Client: The target is the TipAS antibiotic-recognition domain-containing protein from Clostridium, possibly just one domain of it: MCPLLYTNTNNKEKWGDINQETSEIFKGFAELRNSDPGSEEVQELVRRWQKYITDNFYTCTNEILSGLGLMYVEDERFKENLDKNGEGTAKLMAEAIKIYCSK

The starting binder is a nanobody: QVQLVESGGGLVQAGGSLRLSCAASGYTSSIDAMGWFRQAPGKEREGVAAMSTVEPRILYADSVKGRFTISRDKGKNTVYLQMDSLKPEDTATYYCAAASVGWGGDDLWQWGQGTQVTVSS

The two are predicted to dock like this:
């Protein structure tokens, strides 16, 4: 069986969880939006986000991730969407990603 | 945000074929994945097939593997679902979906209006 395959009836967790991990990650960024972007808690959220993108969309190198962090605050539509999770979420993500990718 | 419009649904006999199409418009340059989900009455929406727009990465539900093929026309922002060897259990509303890593939270996947596929025995 291909490792990228999901069932549509009895593996609800895999298909239902395609959004659950992102919901948890973005709630985390929002809850910590006024915290130190370099903290272990915030940096772990960046690692989880990079892994989620790599697992579900494309290989997300640190170079690509750095570009995404800039996009999140430079493009108002992305910034507004991310800030629906809580005002300042996009800014925290951009700052945290910058730190993450500089290591 | 994007707008997604599905077409190609209909009534077909078991063993038959249908091809669904989905045209994306709006802010389509941000799309990182497109796919198809389905929902039968009284059931939760479930994944059918999805593909990355960046890498050759395709996912299928086990129940449709070998029968359904997802494909994409990059120049037209259109995704297709070729459905062969249809079974009555494939009866559902089929939704086109698109995702962007910049849409985050509950809006990561965005959905079209759906198209009905009915497979008679």
């Amino acid at each position: 069986m291909c490792p990228l395959l999901y069932t549509n009836t009895n593996n609800k967790e895999k298909w239902g969880d395609i959004n659950q991990e992102t919901s948890e990650i973005f709630k985390g960024f929002a809850e910590l939006r006024n915290s130190d972007p370099g903290s272990e808690e915030v940096q772990e959220l960046v690692r989880r986000w990079q892994k989620y993108i790599t697992d579900n969309f494309y290989t997300c190198t640190n170079e690509i991730l750095s570009g995404l962090g800039l996009m999140y605050v430079e493009d108002e539509r992305f910034k507004e969407n991310l800030d629906k999770n809580g005002e300042g979420t996009a800014k925290l993500m951009a700052e945290a990603i910058k730190i993450y990718c500089s290591k | 945000q994007v707008q997604l419009v599905e077409s190609g649904g209909g009534l077909v006999q078991a063993g038959g074929s249908l091809r669904l199409s989905c045209a994306a418009s709006g802010y389509t340059s941000s799309i990182d994945a497109m796919g198809w989900f389905r929902q039968a009455p009284g059931k939760e929406r479930e994944g059918v097939a999805a593909m990355s727009t960046v890498e050759p990465r395709i996912l299928y539900a086990d129940s449709v593997k070998g029968r359904f093929t997802i494909s994409r026309d990059k120049g037209k922002n259109t995704v297709y679902l070729q459905m062969d060897s249809l079974k009555p259990e494939d009866t559902a509303t089929y939704y086109c979906a698109a995702a962007s890593v910049g849409w985050g939270g509950d809006d990561l996947w965005q959905w079209g209006q759906g198209t009905q596929v009915t497979v008679s025995s």

Where does it sit?

Consultant: On a mostly helical site rich in aromatic residues. The binder's CDR1 reaches target R77 and F78, CDR2 lies along target F57, Y58 and T59, and CDR3 meets target W49, I53, F57 and L68. Numbering is sequential along each chain, with no antibody scheme. All structures and binding changes here come from computation, not experiment.

Client: Each mutant builds on the best design so far, the template, and swap positions are the binder's. What about A to T at position 99, in CDR3?

Consultant: Predicted binding is essentially unchanged. Threonine rests against target F57 as alanine does, and the pose shifts, trading some contacts for others. The template stays.

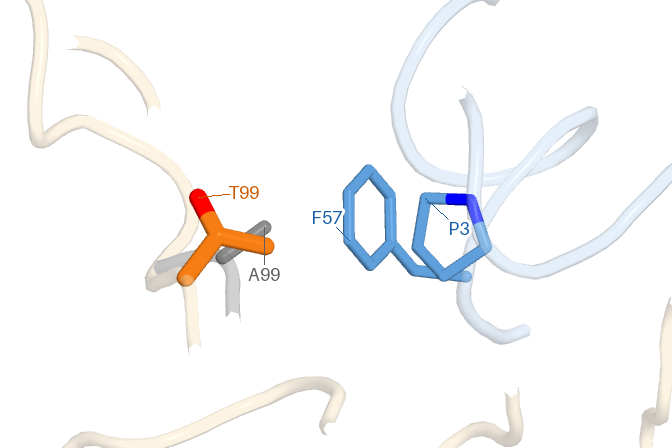
A to T at position 99 near target P3 and F57, with the old side chain gray, the new one orange and target residues blue. These views use one predicted model apiece and draw its polar contacts as dashes; the text counts only contacts that most of the models share.

Client: And V to P at position 101 with G to Y at position 105, both in CDR3?

Consultant: That mutant scores level with the template, which stays. Valine nestles among target W49, I53, F57 and L68, its backbone hydrogen-bonding to Y72. Proline meets target W49, Y52 and F57, while tyrosine reaches target K84 where glycine only grazes the surface. The pose is different, so this says little about proline in the original arrangement.

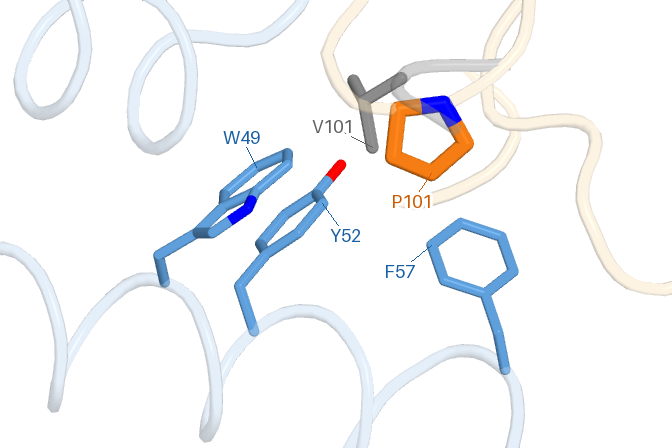
V to P at position 101 by target W49, Y52 and F57, with the old binder laid onto the new pose.

Client: V to I at position 54, in CDR2, with V to L at position 101?

Consultant: The pair is expected to hurt and is dropped. The valines touch target Y58 and the hydrophobic pocket around W49 respectively, but the mutant has no reliable placement. Crowding is possible, though neither swap can be singled out.

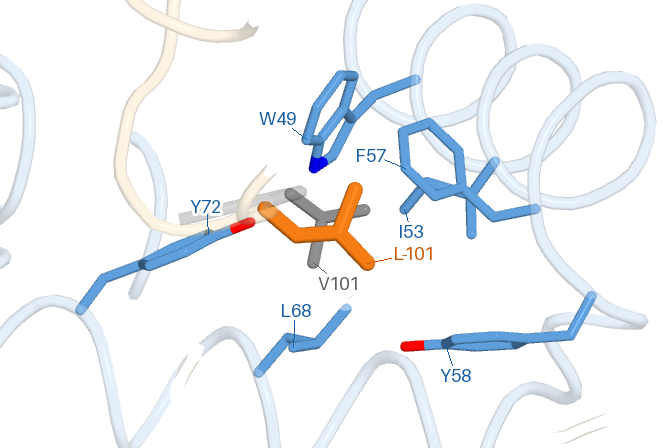
V to L at position 101 among target W49, I53, F57, Y58, L68 and Y72.

Client: E to S at position 55, in CDR2?

Consultant: This swap is predicted to diminish binding, so the glutamate stays. It lies against target Y58 and T59 and hydrogen-bonds to the T59 backbone. With serine the pose becomes uncertain, perhaps because the shorter side chain cannot reach that anchor.

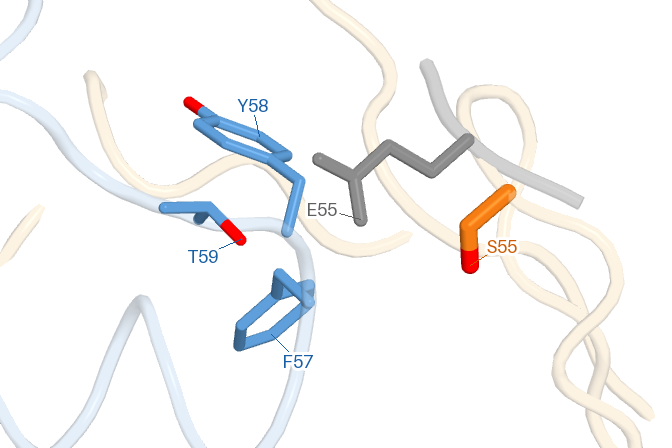
E to S at position 55 beside target F57, Y58 and T59.

Client: G to F at position 104, in CDR3?

Consultant: Predicted binding barely moves, and the template stands. Glycine only brushes target F26 and L82, whereas phenylalanine contacts F26 and N85 and makes a backbone hydrogen bond to N81. But the pose shifts and binder V101 loses its bond to target Y72, so gains and losses may cancel.

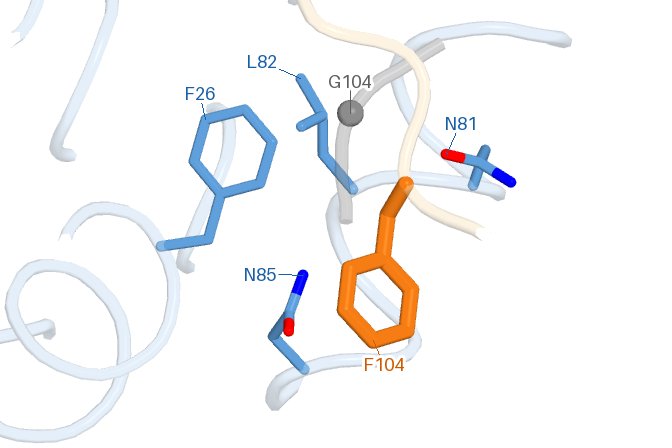
G to F at position 104 near target F26, N81, L82 and N85.

Client: L to K at position 108 and W to S at position 109, late in CDR3?

Consultant: They are expected neither to help nor to hurt, and are not kept. Leucine touches target T22 and Y52, and tryptophan touches I18. Neither replacement holds a lasting contact, but in the shifted pose binder S100 and W103 gain contacts around target F78, which may compensate.

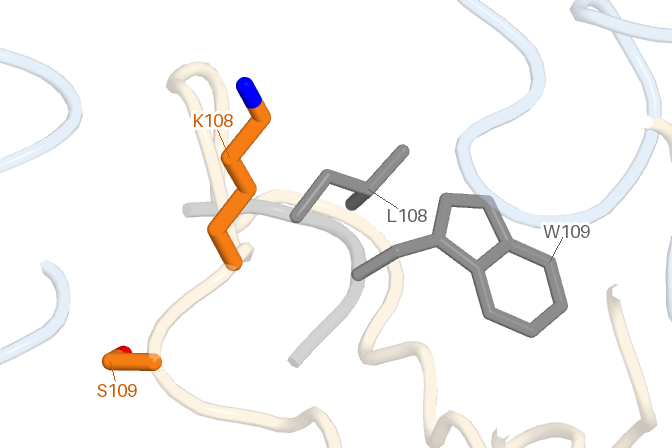
L to K at position 108 and W to S at position 109, with the old binder laid onto the new pose.

Client: Y to W at position 27, in CDR1, with E to L at position 55?

Consultant: Predicted binding is sharply reduced, so both are discarded. The tyrosine hydrogen-bonds to target D75 and leans on R77 and F78. Tryptophan lacks its hydroxyl, and leucine lacks the carboxylate that suits the target's T59 backbone. Either loss could matter, but the mutant's pose is too uncertain to tell.

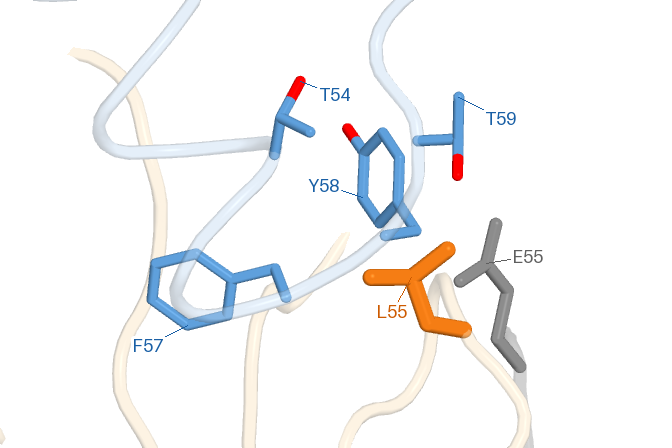
E to L at position 55, laid onto the template's pose by target T54, F57, Y58 and T59.

Client: E to L at position 55 again, now with L to M at position 59, also in CDR2?

Consultant: It scores below the template, again without a dependable pose, and is dropped. The original L59 touches target L4 and Y6. Methionine's share is unknown, but every mutant lacking binder E55 fares worse, suggesting that its hydrogen bond matters.

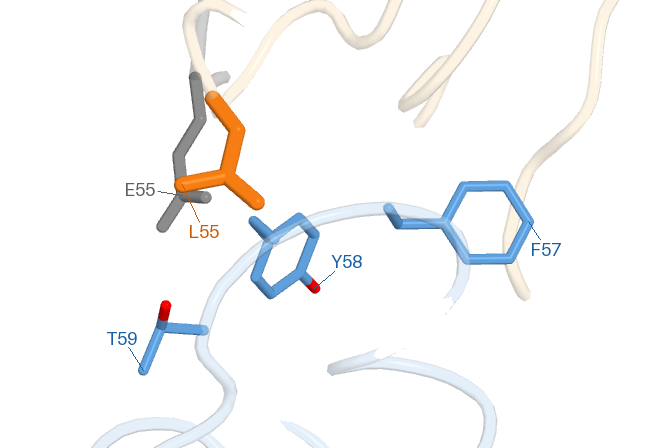
E to L at position 55, laid onto the template's pose by target F57, Y58 and T59.

Client: What about V to I at position 54 alone?

Consultant: Predicted binding is about the same, so the template remains. Isoleucine keeps valine's contact with target Y58 in a shifted pose. That points to leucine at 101, or the combination, as the problem in the earlier pair.

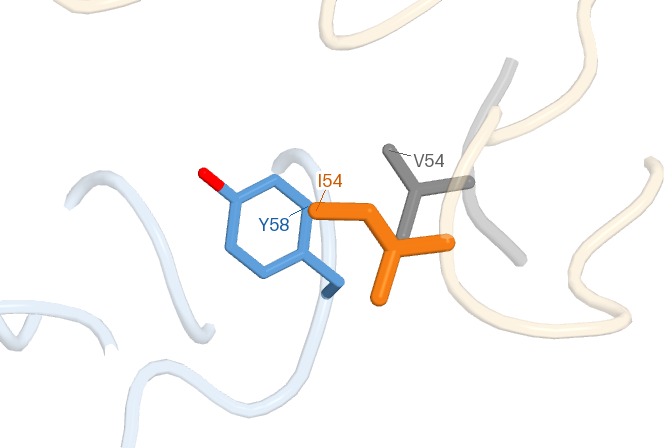
V to I at position 54 against target Y58.

Client: G to L at position 102 and W to F at position 103, in CDR3?

Consultant: Together they are predicted to boost binding greatly, and this mutant becomes the template. Glycine only skims the surface, while leucine settles against target M71 and F78. Phenylalanine keeps tryptophan's contact with F78 and adds N81. Filling a hydrophobic gap is a plausible reason, though the credit belongs to the pair.

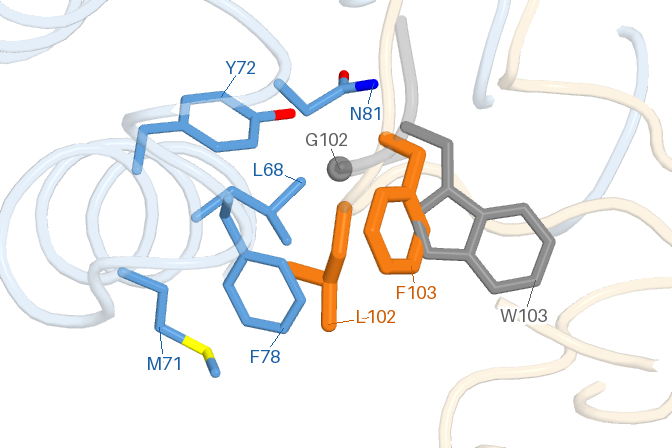
G to L at position 102 and W to F at position 103 near target L68, M71, Y72, F78 and N81.

Client: A to L at position 50 and L to Y at position 59, in CDR2?

Consultant: This mutant scores far above the template and replaces it. Alanine has no stable contact, but leucine reaches target W15. At 59, leucine touches target L4, Y6 and W15; tyrosine, in a shifted pose, meets N8, K14 and W15 and hydrogen-bonds to the D55 backbone. The pair probably covers the tryptophan better while adding a polar anchor.

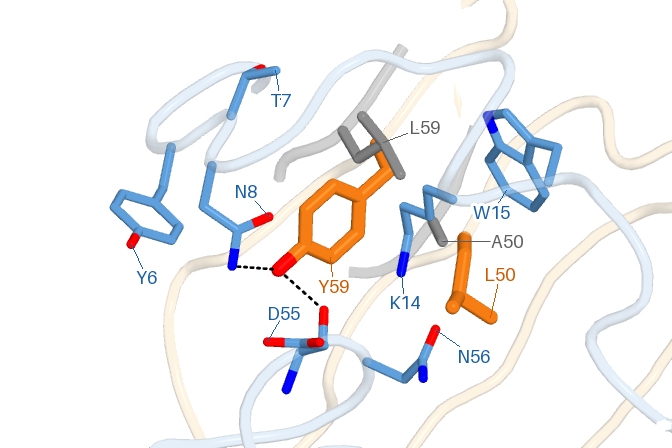
L to Y at position 59 and A to L at position 50 near target K14, W15 and D55.

Client: P to G at position 56, in CDR2, with V to P at position 101?

Consultant: They are expected to hurt badly, and the template is kept. P56 only grazes target L5 and Y6, and glycine makes no persistent contact. Proline at 101 retains most of valine's neighbors, exchanging target L68 for Y58. Those contacts hardly explain so large a drop; altered loop flexibility might.

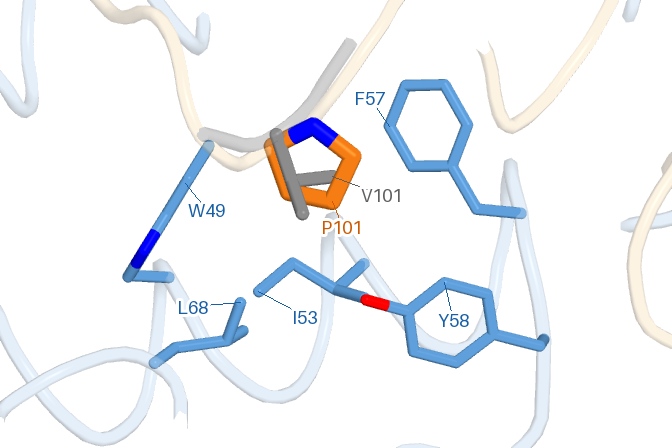
V to P at position 101 among target W49, I53, F57, Y58 and L68.

Client: L to S at position 108?

Consultant: Predicted binding is improved, making this the new template. Leucine touches target T22, W49 and Y52, and serine keeps only T22. However, the binder's G105 backbone gains a hydrogen bond to target T22, and binder D107 gains one to target N81. A smaller residue may let the loop settle better.

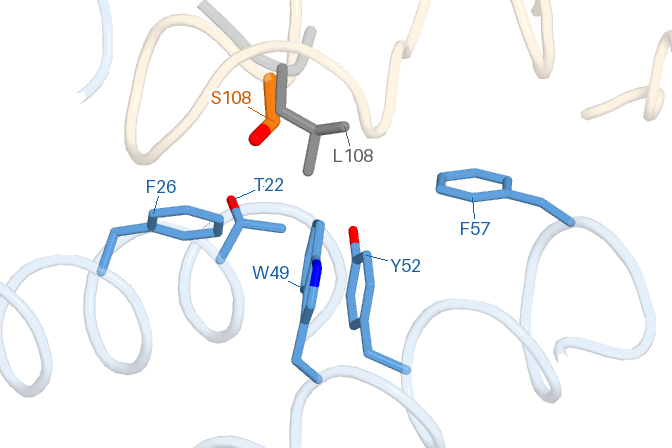
L to S at position 108 near target T22, F26, W49, Y52 and F57.

Client: V to E at position 101 with G to V at position 104?

Consultant: That is predicted to diminish binding severely and is set aside. No trustworthy pose emerges. Glutamate would bury a charge in valine's hydrophobic pocket, and a branched residue at 104 might disturb the backbone bond to target N81. Their effects cannot be separated.

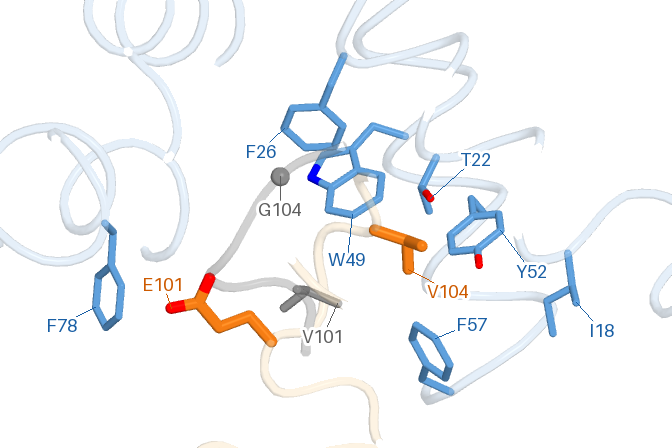
V to E at position 101 and G to V at position 104, laid onto the template's pose near target W49, F57 and F78.

Client: L to D at position 50 and R to Y at position 57, in CDR2?

Consultant: The mutant scores far below the template, which stays. Aspartate gives up leucine's contact with target W15 and merely brushes P3. Arginine hydrogen-bonds to target T54 and T59 and lies against F57 and Y58, whereas tyrosine touches only M1. The pose shifts and binder Y59 loses its contacts too, suggesting that CDR2 comes unseated.

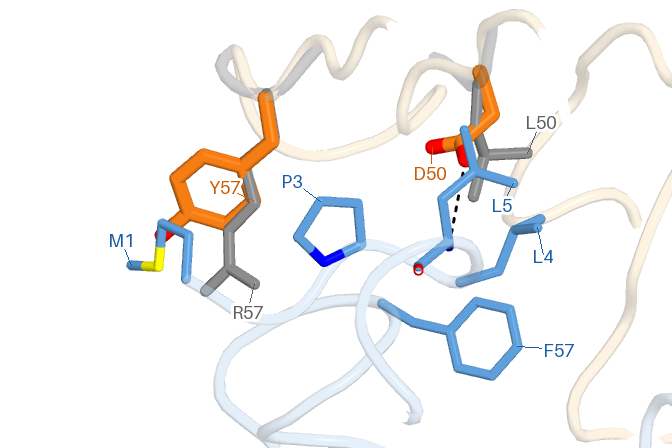
R to Y at position 57 and L to D at position 50 near target M1, P3 and F57, with the old binder laid onto the new pose.

Client: Y to L at position 59 with F to L at position 103?

Consultant: Predicted binding is heavily reduced, so both aromatics stay. The leucines keep the contacts with target K14 and W15, and with F78 and N81, respectively. But the tyrosine's hydrogen bond to target D55 disappears, as do those from binder G105 and D107, which may explain the loss.

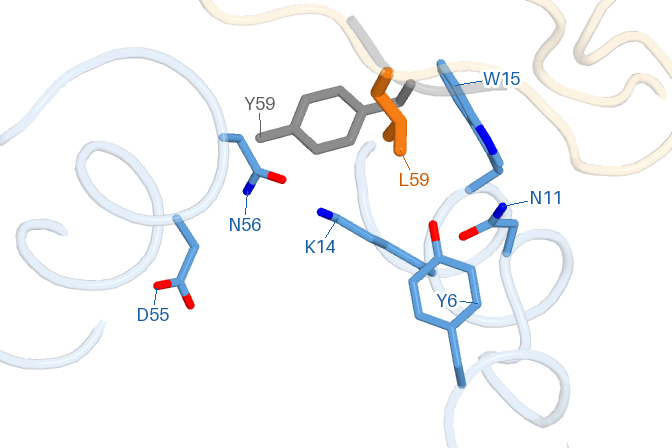
Y to L at position 59 near target K14, W15 and D55.

Client: Y to Q at position 27 with F to Y at position 103?

Consultant: Predicted binding is effectively unchanged, and the template holds. Glutamine still touches target R77 but loses tyrosine's hydrogen bond to it and the contact with F78. Tyrosine at 103 meets target F78 and N81 just as phenylalanine does.

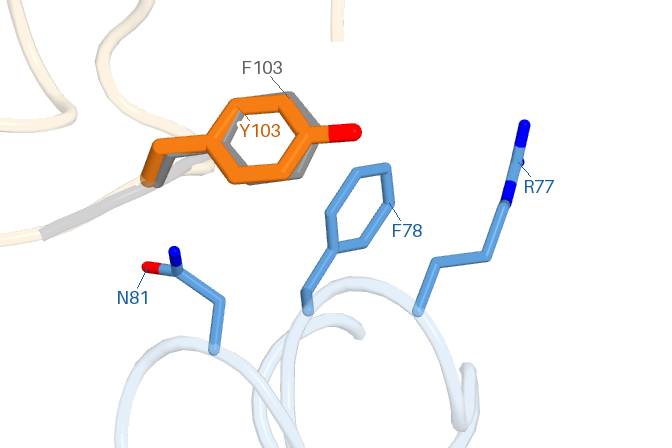
F to Y at position 103 beside target R77, F78 and N81.

Client: Which design is best overall?

Consultant: The one carrying L50, Y59, L102, F103 and S108: QVQLVESGGGLVQAGGSLRLSCAASGYTSSIDAMGWFRQAPGKEREGVALMSTVEPRIYYADSVKGRFTISRDKGKNTVYLQMDSLKPEDTATYYCAAASVLFGGDDSWQWGQGTQVTVSS

Its predicted binding is greatly improved over the start, and its modelled interface is confident.

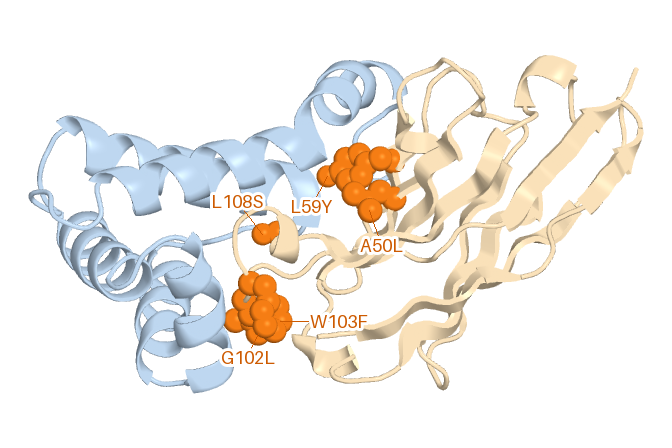
The final complex, with the target pale blue, the binder pale orange and side chains that differ from the start as orange spheres.

Client: So what does this target want?

Consultant: The predictions favor hydrophobic contact at three patches: binder V101 in the pocket of target W49, I53, F57 and L68; L102 and an aromatic at 103 around target M71 and F78; and L50 with Y59 over target W15. They also favor hydrogen bonds from binder E55, R57 and Y59 to the target stretch from T54 to T59, and a small serine at 108. Binder positions 27, 54 and 99 appear to tolerate some change. Avoid replacing E55 with serine or leucine and, on the evidence of paired swaps only, acidic residues at 50 or 101 and loss of the hydrogen-bonding side chains at 57 and 59.